The target is translation initiation factor IF-1 1: MSKEDMIELEGVVIEMLPESRFRVRLDNNMEILAYGSGKMKMHRIRVLLGDRVTVEMSPYDLTKGRINFRHPTANPGAGPRPSHHHRR

The starting antibody Fv, with heavy (HC) and light (LC) chains each numbered sequentially: VH: QVQLVQSGAEVKKPGASVKVSCKASGYNVGLYDVHWVRQAPGQGLEWMGRISPLGNVVKYAPRLQDRVTMTRDTSTSTVYMELSSLRSEDTAVYYCARQAKLSMGYWGQGTTVTVSS VL: DVVMTQSPLSLPVTLGQPASISCKSSQSLDNDSGKILLNWFQQRPGQSPRRLIYWVSKRASGVPDRFSGSGSGTDFTLKISRVEAEDVGVYYCMQNYYFPGTFGQGTRLEIK

Modelled complex:
Amino acid sequence: MSKEDMIELEGVVIEMLPESRFRVRLDNNMEILAYGSGKMKMHRIRVLLGDRVTVEMSPYDLTKGRINFRHPTANPGAGPRPSHHHRR
Amino acid sequence: QVQLVQSGAEVKKPGASVKVSCKASGYNVGLYDVHWVRQAPGQGLEWMGRISPLGNVVKYAPRLQDRVTMTRDTSTSTVYMELSSLRSEDTAVYYCARQAKLSMGYWGQGTTVTVSS
Amino acid sequence: DVVMTQSPLSLPVTLGQPASISCKSSQSLDNDSGKILLNWFQQRPGQSPRRLIYWVSKRASGVPDRFSGSGSGTDFTLKISRVEAEDVGVYYCMQNYYFPGTFGQGTRLEIK
């Protein structure tokens, strides 16, 4: 029933690549190739270097995935900013 | 099936520390965050923090960050939560929960910690 | 911290009748990713919490279809179309979009 659900892991965008691709360092220390989702493109959501994202992956290929959520950054008075998700 | 089995009840004196364990099974532990949530008697739920699959990223609730430490041992599939400088208001049931769909999807049975003078 | 405010805090309901619980956030939970991270949890007497609803309206596995969720922005609602005896317990909303994640204070549902 729900045992074949996609895996979702949080990580940080560490590299911007051509054609809406991104390298993401996941919180399990894996580096993967990620793509922007169709919903994110449809809503003109921009994923930037240093953003925290959630990546959806197939259990059959853990080397690539789709970005399906961009998390807010801490930003006093204007919403989250990337200061505590800002690179290493 | 996903299971989270927590260590047994603890009674502590003020000023002591407590370390609660949460042993996971039924899933790949390297793929999911674990949250900790507590509940004082007769009160609501308070989010304490979460720890990444390998323990390299830990987020603590700001109210507790000076006293809480979360760690994990991937070889035993166990996550730990340690709360130091205990006070009577830390008396609560402590839950671990595995993340699913960006929130607490599967919960442990709870560990009662009683802090009494 | 985002404050989640539930109403009512106590909800006596006649068996078989509908129930509705409100949850309001101190900040909008709307975002650019298309998923609002608003959850509902049920805690039956003497049990661990259990997730009922995630992303405002998605039922968790094993949750009956008499439970439904709705809302956006700052206003969210959990509805039970026909309350059953096993629905007795405390219901919590929770947001996990802004750090730290925060719960509402809980709504105690009782059969009157």

All structures, and the binding outcomes judged from their interfaces, are computed rather than measured.

## Design 1

HC A100S/L102S is combined with LC Y97T. HC Ala100 has no stable contact, HC Leu102 rests on target Thr54 and Phe69, and LC Tyr97 on target Phe69 and Pro72. The set is predicted to be neutral, so the starting design remains the current lead. In a shifted pose, HC Ser102 hydrogen-bonds to target Glu8 and LC Thr97 keeps only Phe69, suggesting that polar gains offset lost packing.

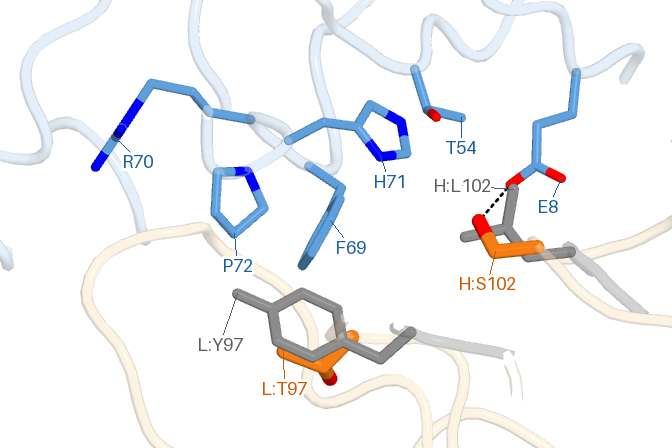
HC L102S and LC Y97T near target Glu8, Phe69 and Pro72, with old side chains gray, new ones orange and target residues blue. These views use one predicted model apiece and draw its polar contacts as dashes; a bond that most other predictions lack is treated as absent in the text.

## Design 2

HC Y32M and LC K35M replace a tyrosine grazing target Ile7 and Leu9 and a lysine lying against target Phe69. Predicted binding is essentially unchanged, and neither is kept. The pose shifts, with HC Met32 on target Met6 and Ile7 and LC Met35 on target Lys39, apparently an even exchange of contacts.

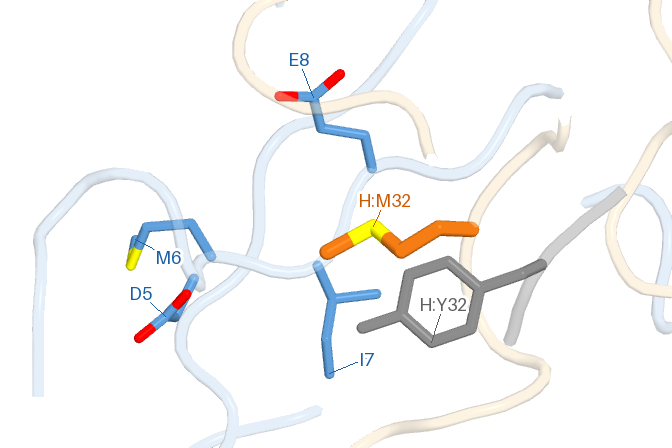
HC Y32M beside target Met6 and Ile7.

## Design 3

HC R50H and LC N31I/D32L alter two salt-bridging residues: HC Arg50 pairs with target Glu10, and LC Asp32 with target Arg70 while touching Ile45. LC Asn31 contacts target Phe69. This design is expected to be a much weaker binder. It cannot be placed reliably, plausibly because both charge pairs are gone.

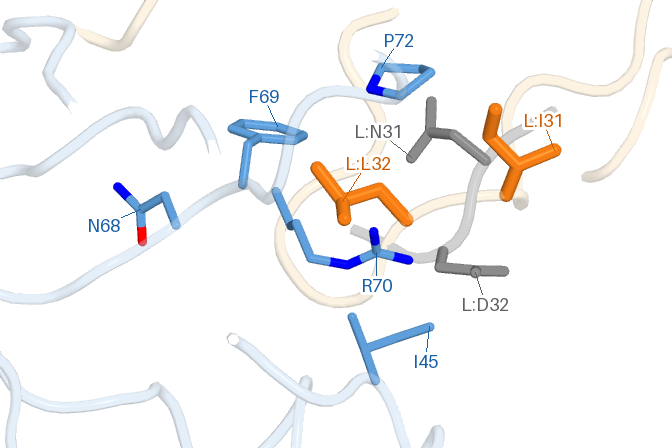
LC N31I/D32L near target Ile45, Phe69 and Arg70.

## Design 4

HC L31Y and LC L37Y substitute aromatic rings for leucines touching target Ile7 and Phe69, respectively. The pair is predicted to weaken binding. No dependable pose emerges, so contacts cannot show which ring is responsible.

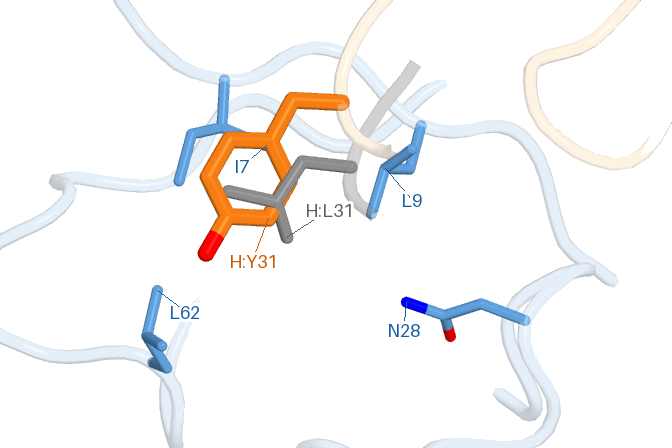
HC L31Y near target Ile7 and Leu62.

## Design 5

HC N56R accompanies LC S33V. HC Asn56 skims target Asp27 and Asn29, while LC Ser33 touches target Phe69 and hydrogen-bonds to the Arg70 backbone. Together they are predicted to be strongly deleterious, leaving the binding mode uncertain. Loss of the serine hydroxyl may contribute.

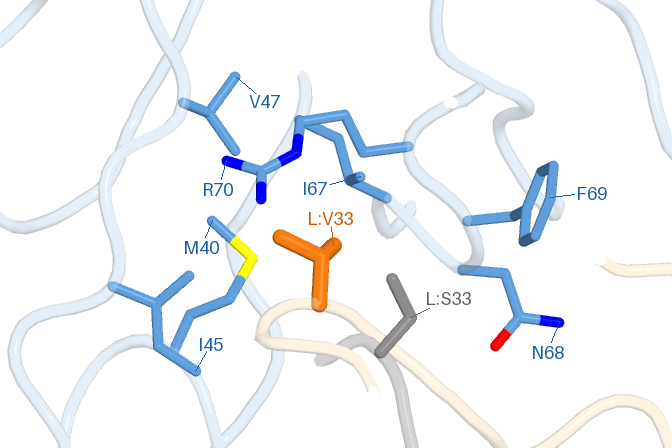
LC S33V beside target Phe69 and Arg70.

## Design 6

HC L31I/R50L and LC Y98R change the leucine on target Ile7, the arginine paired with target Glu10, and a tyrosine without a steady partner. Binding is predicted to weaken sharply, with no convincing pose. As in Design 3, removal of the Glu10 salt bridge is a possible cause, though not an isolated one.

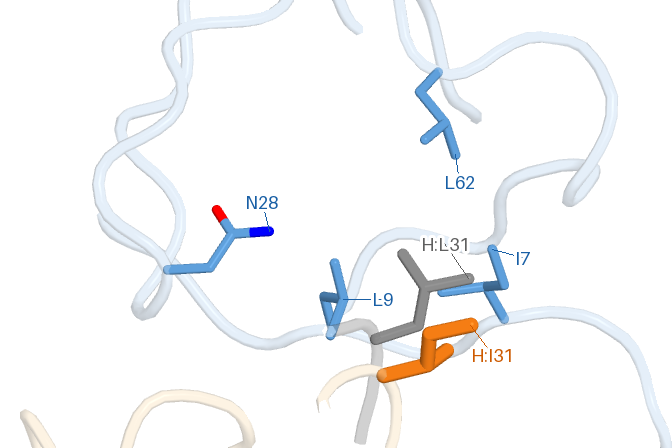
HC L31I near target Ile7 and Leu9.

## Design 7

HC L31S with LC D32R/Y97K replaces the leucine on target Ile7, the aspartate on target Ile45 and Arg70, and the tyrosine on target Phe69 and Pro72. A weaker binder is expected. Its placement is unresolved, but an arginine facing target Arg70 could turn attraction into repulsion.

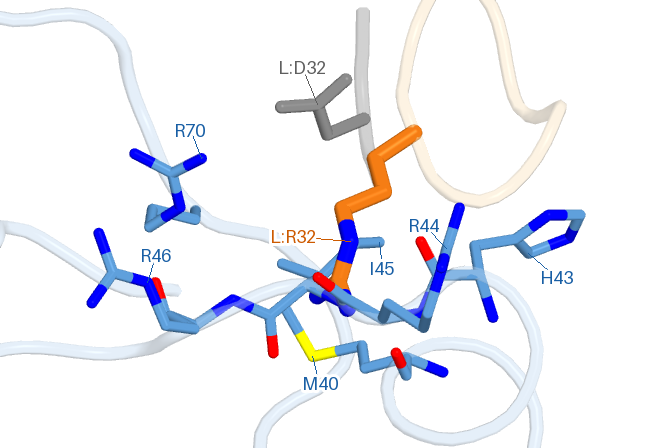
LC D32R, overlaid on the current lead's pose, near target Ile45 and Arg70.

## Design 8

LC S33P/Y97F removes two hydroxyls, from the serine bonded to the target Arg70 backbone and the tyrosine against target Phe69 and Pro72. The changes are predicted to weaken binding greatly and yield no reliable complex. Proline cannot donate a hydrogen bond and may also distort the loop.

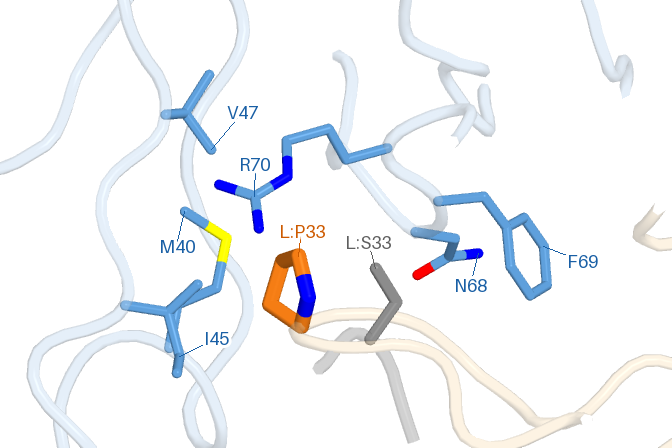
LC S33P beside target Phe69 and Arg70.

## Design 9

In HC L54N with LC N31M/K35M, the outgoing leucine touches target Asn28 and Asn29, and both LC residues touch target Phe69. The combination is predicted to be highly deleterious. Without a trustworthy pose, the cause remains open.

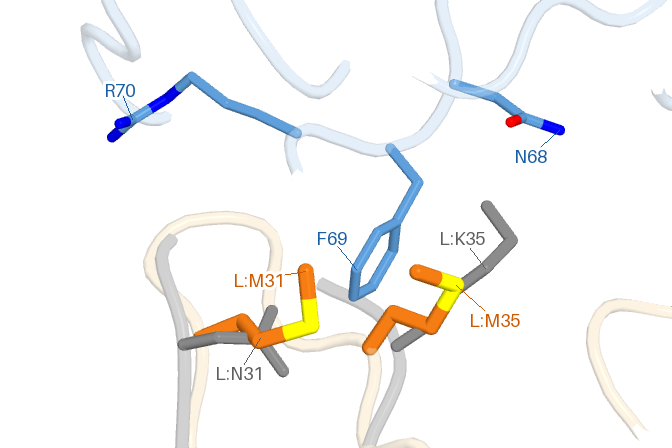
LC N31M/K35M, overlaid on the current lead's pose, near target Asn68, Phe69 and Arg70.

## Design 10

HC V29I/L31Y/D33Y alters the first heavy-chain binding loop. HC Val29 has no regular contact, HC Leu31 touches target Ile7, and HC Asp33 lies near the like-charged target Glu10. The design is expected to be a much stronger binder and becomes the current lead.

The pose shifts, and HC Tyr31 spans target Ile7 and Leu62. HC Tyr33 lies against target Leu9, Glu10 and Asp27, hydrogen-bonding to Asp27 and the Glu10 backbone, while HC Ile29 stays unengaged. Exchanging charge repulsion for a ring that both packs and bonds probably helps, although the three changes share the credit.

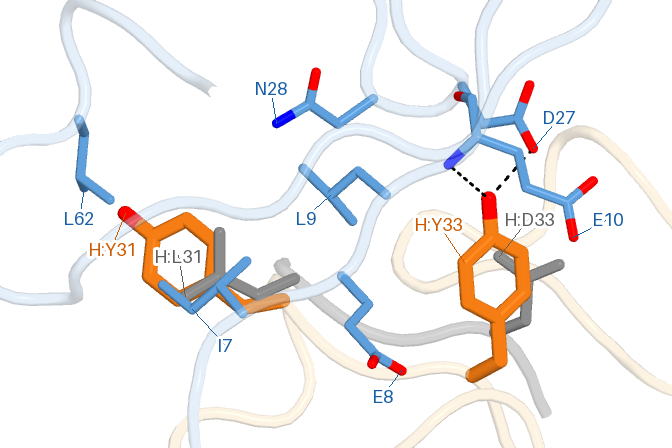
HC L31Y/D33Y among target Ile7, Leu9, Glu10, Asp27 and Leu62.

## Design 11

HC Y33S and LC Y97F replace the tyrosine on target Leu9, Glu10 and Asp27 and the one on target Phe69 and Pro72. Relative to the current lead, they are predicted to weaken binding. The antibody moves, HC Ser33 only brushes target Glu10, and LC Phe97 loses target Pro72. Serine seems too short to do the ring's work.

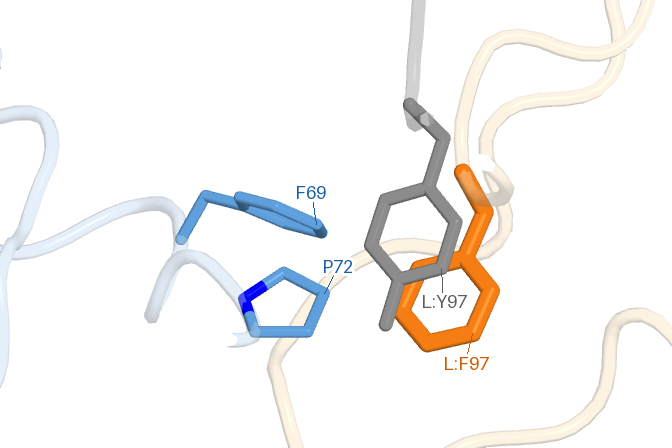
LC Y97F beside target Phe69 and Pro72.

## Design 12

HC Y33R/P53R places arginines at that same HC tyrosine and at a proline resting on target Leu9. A far weaker binder is expected, and no clear pose is found. Despite the nearby target acids, two long cations may fit poorly around the nonpolar leucine.

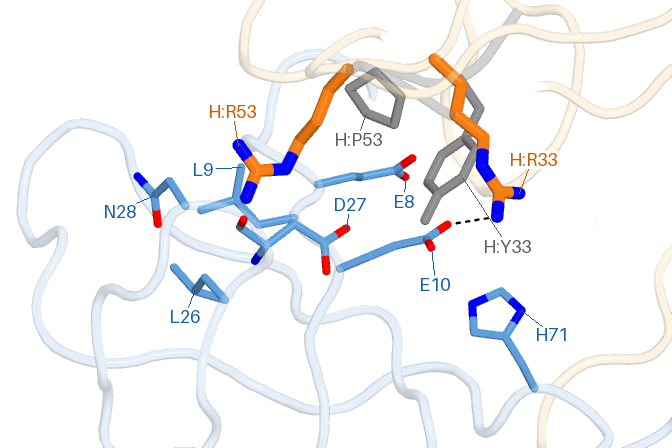
HC Y33R/P53R near target Leu9, Glu10 and Asp27.

## Design 13

Before HC Y32M/L102Y, HC Tyr32 touches target Asp5 and Ile7 and bonds to the Asp5 backbone. HC Leu102 contacts target Thr54 and Phe69, its backbone bonding to Glu8. The pair is predicted to be deleterious. HC Tyr102 gains a hydrogen bond to target Asn68, but HC Met32 disengages and HC Arg98 loses its salt bridge to target Asp5. Losses along the target's N-terminus probably outweigh the gain.

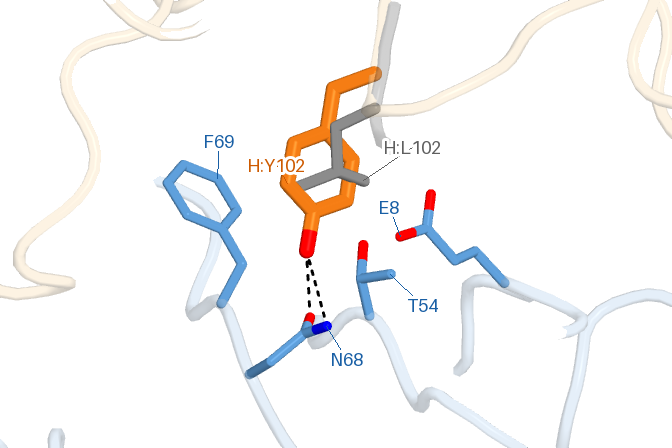
HC L102Y among target Glu8, Thr54, Asn68 and Phe69.

## Design 14

HC Y32K and LC N31H change the tyrosine on target Asp5 and Ile7 and the asparagine on target Phe69. They are predicted to strengthen binding, and both enter the current lead.

In a shifted pose, HC Lys32 lies against target Glu4 and bonds to the Lys3 and Met6 backbones, while LC His31 retains target Phe69. HC Tyr31 gains a backbone-to-backbone bond with target Glu8, although HC Tyr33 loses its bond to target Asp27. A flexible cation plausibly suits the acidic N-terminal segment, but the histidine may also contribute.

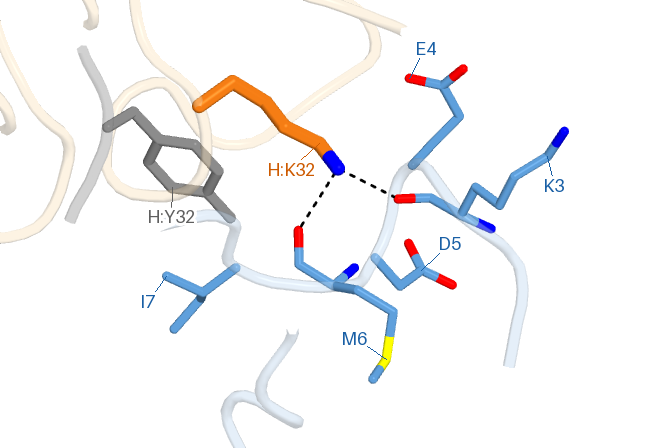
HC Y32K beside target Lys3, Glu4, Asp5 and Met6.

## Design 15

HC G30E joins LC L37V/V56A. HC Gly30 grazes target Ile7, LC Leu37 touches target Phe69, and LC Val56 has no persistent contact. The set is predicted to be beneficial and is carried into the current lead. The new residues keep much the same contacts, while LC Asp32 gains packing against target Ile45 and HC Leu102 loses target Thr54. These differences do not readily explain the improvement.

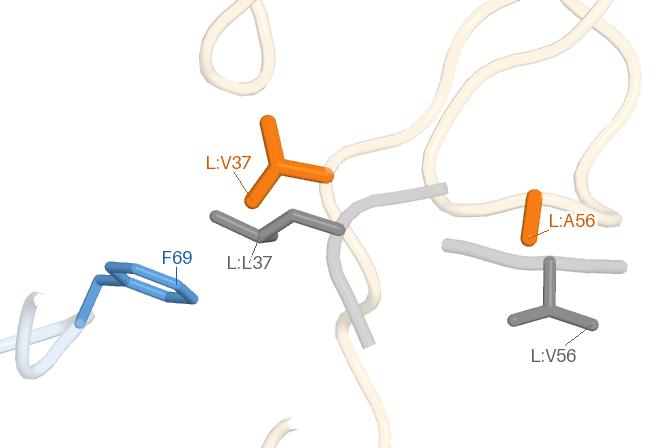
LC L37V/V56A with target Phe69.

## Design 16

HC Y31L/Y33S/S52M replaces both tyrosines that bond to the target backbone, at Glu8 and Glu10, and a serine skimming target Leu9. Binding is predicted to weaken markedly. As the pose moves, HC Leu31 keeps target Asp5 and Ile7 but loses Pro59 and the Glu8 bond. HC Ser33 falls out of contact, and HC Met52 reaches target Glu10. The methionine apparently cannot compensate for two rings lying along the strand.

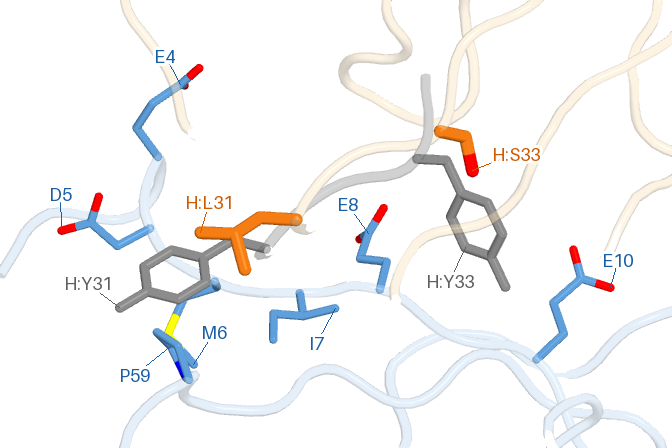
HC Y31L/Y33S near target Ile7, Glu8, Glu10 and Pro59.

## Design 17

HC L54I and LC D32E alter a leucine that touches target Ile7 and Leu9 and bonds through its backbone to Asn28, and the aspartate on target Ile45 and Arg70. The result is predicted to be neutral and is not adopted. HC Ile54 keeps only target Ile7, whereas LC Glu32 preserves both packing and salt bridge, suggesting that charge matters more than length there.

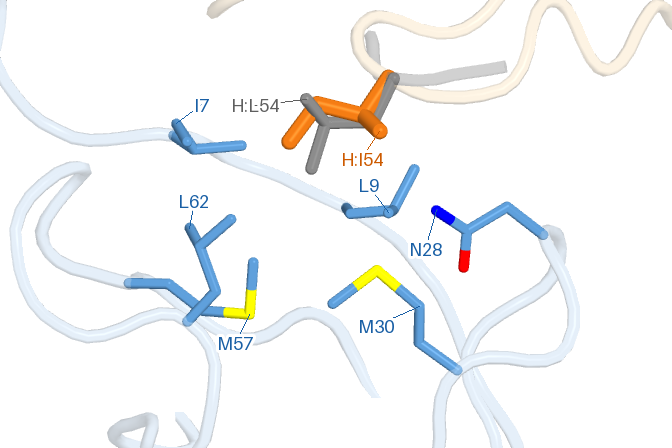
HC L54I near target Ile7, Leu9 and Asn28.

## Design 18

HC L102A with LC D32Q/S33R changes the leucine on target Phe69, the aspartate paired with target Arg70, and a serine now only brushing target Ile45 and Phe69. The design is expected to be a much weaker binder. In the altered pose, HC Ala102 still touches target Phe69, but LC Gln32 merely grazes target Thr73. LC Arg33 pairs with target Asp51 yet sits close to Arg70. Exchanging an acid for a cation beside that arginine probably costs more than the new contacts return.

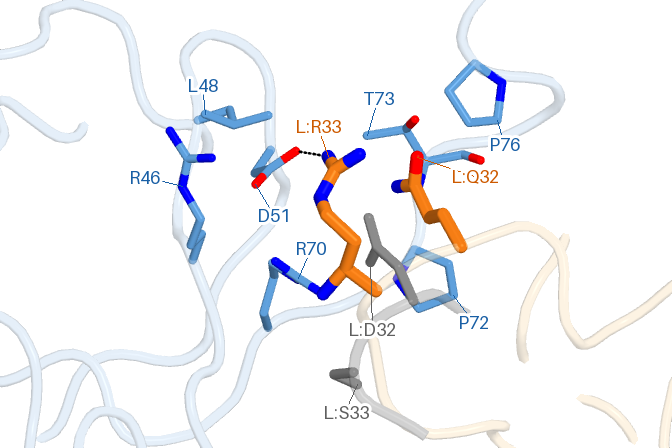
LC D32Q/S33R near target Asp51, Arg70 and Thr73, with the current lead overlaid on the new pose.

## What the predictions favor

The best design overall is Design 15, which carries HC V29I/G30E/L31Y/Y32K/D33Y and LC N31H/L37V/V56A. Its interface is modelled with confidence, and it is expected to be a much stronger binder than the start.

Its sequence is: VH: QVQLVQSGAEVKKPGASVKVSCKASGYNIEYKYVHWVRQAPGQGLEWMGRISPLGNVVKYAPRLQDRVTMTRDTSTSTVYMELSSLRSEDTAVYYCARQAKLSMGYWGQGTTVTVSS VL: DVVMTQSPLSLPVTLGQPASISCKSSQSLDHDSGKIVLNWFQQRPGQSPRRLIYWASKRASGVPDRFSGSGSGTDFTLKISRVEAEDVGVYYCMQNYYFPGTFGQGTRLEIK

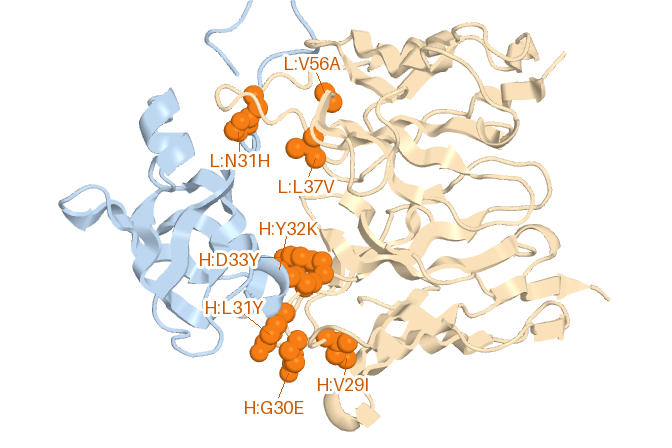
The final complex, with the target pale blue, the binder pale orange and side chains that differ from the start as orange spheres.

The predictions favor a heavy chain that follows the target strand from Ile7 to Glu10. Tyrosines at HC 31 and 33 supply packing and bonds to the target backbone, HC Lys32 meets the acidic N-terminus, and HC Pro53 and Leu54 cover target Ile7 and Leu9. HC Arg50 and Arg98 pair with target Glu10 and Glu4, respectively. At a second patch, HC Leu102 and LC His31, Lys35, Val37 and Tyr97 surround target Phe69, while aspartate or glutamate at LC 32 complements target Arg70.

The predictions disfavor serine, aspartate or arginine at HC 33, loss of HC Arg50 or the LC 32 acid, replacement of LC Ser33 by valine, proline or arginine, and added positive charge beside target Arg70. Because every change is made alongside others, these preferences remain inferences from combinations.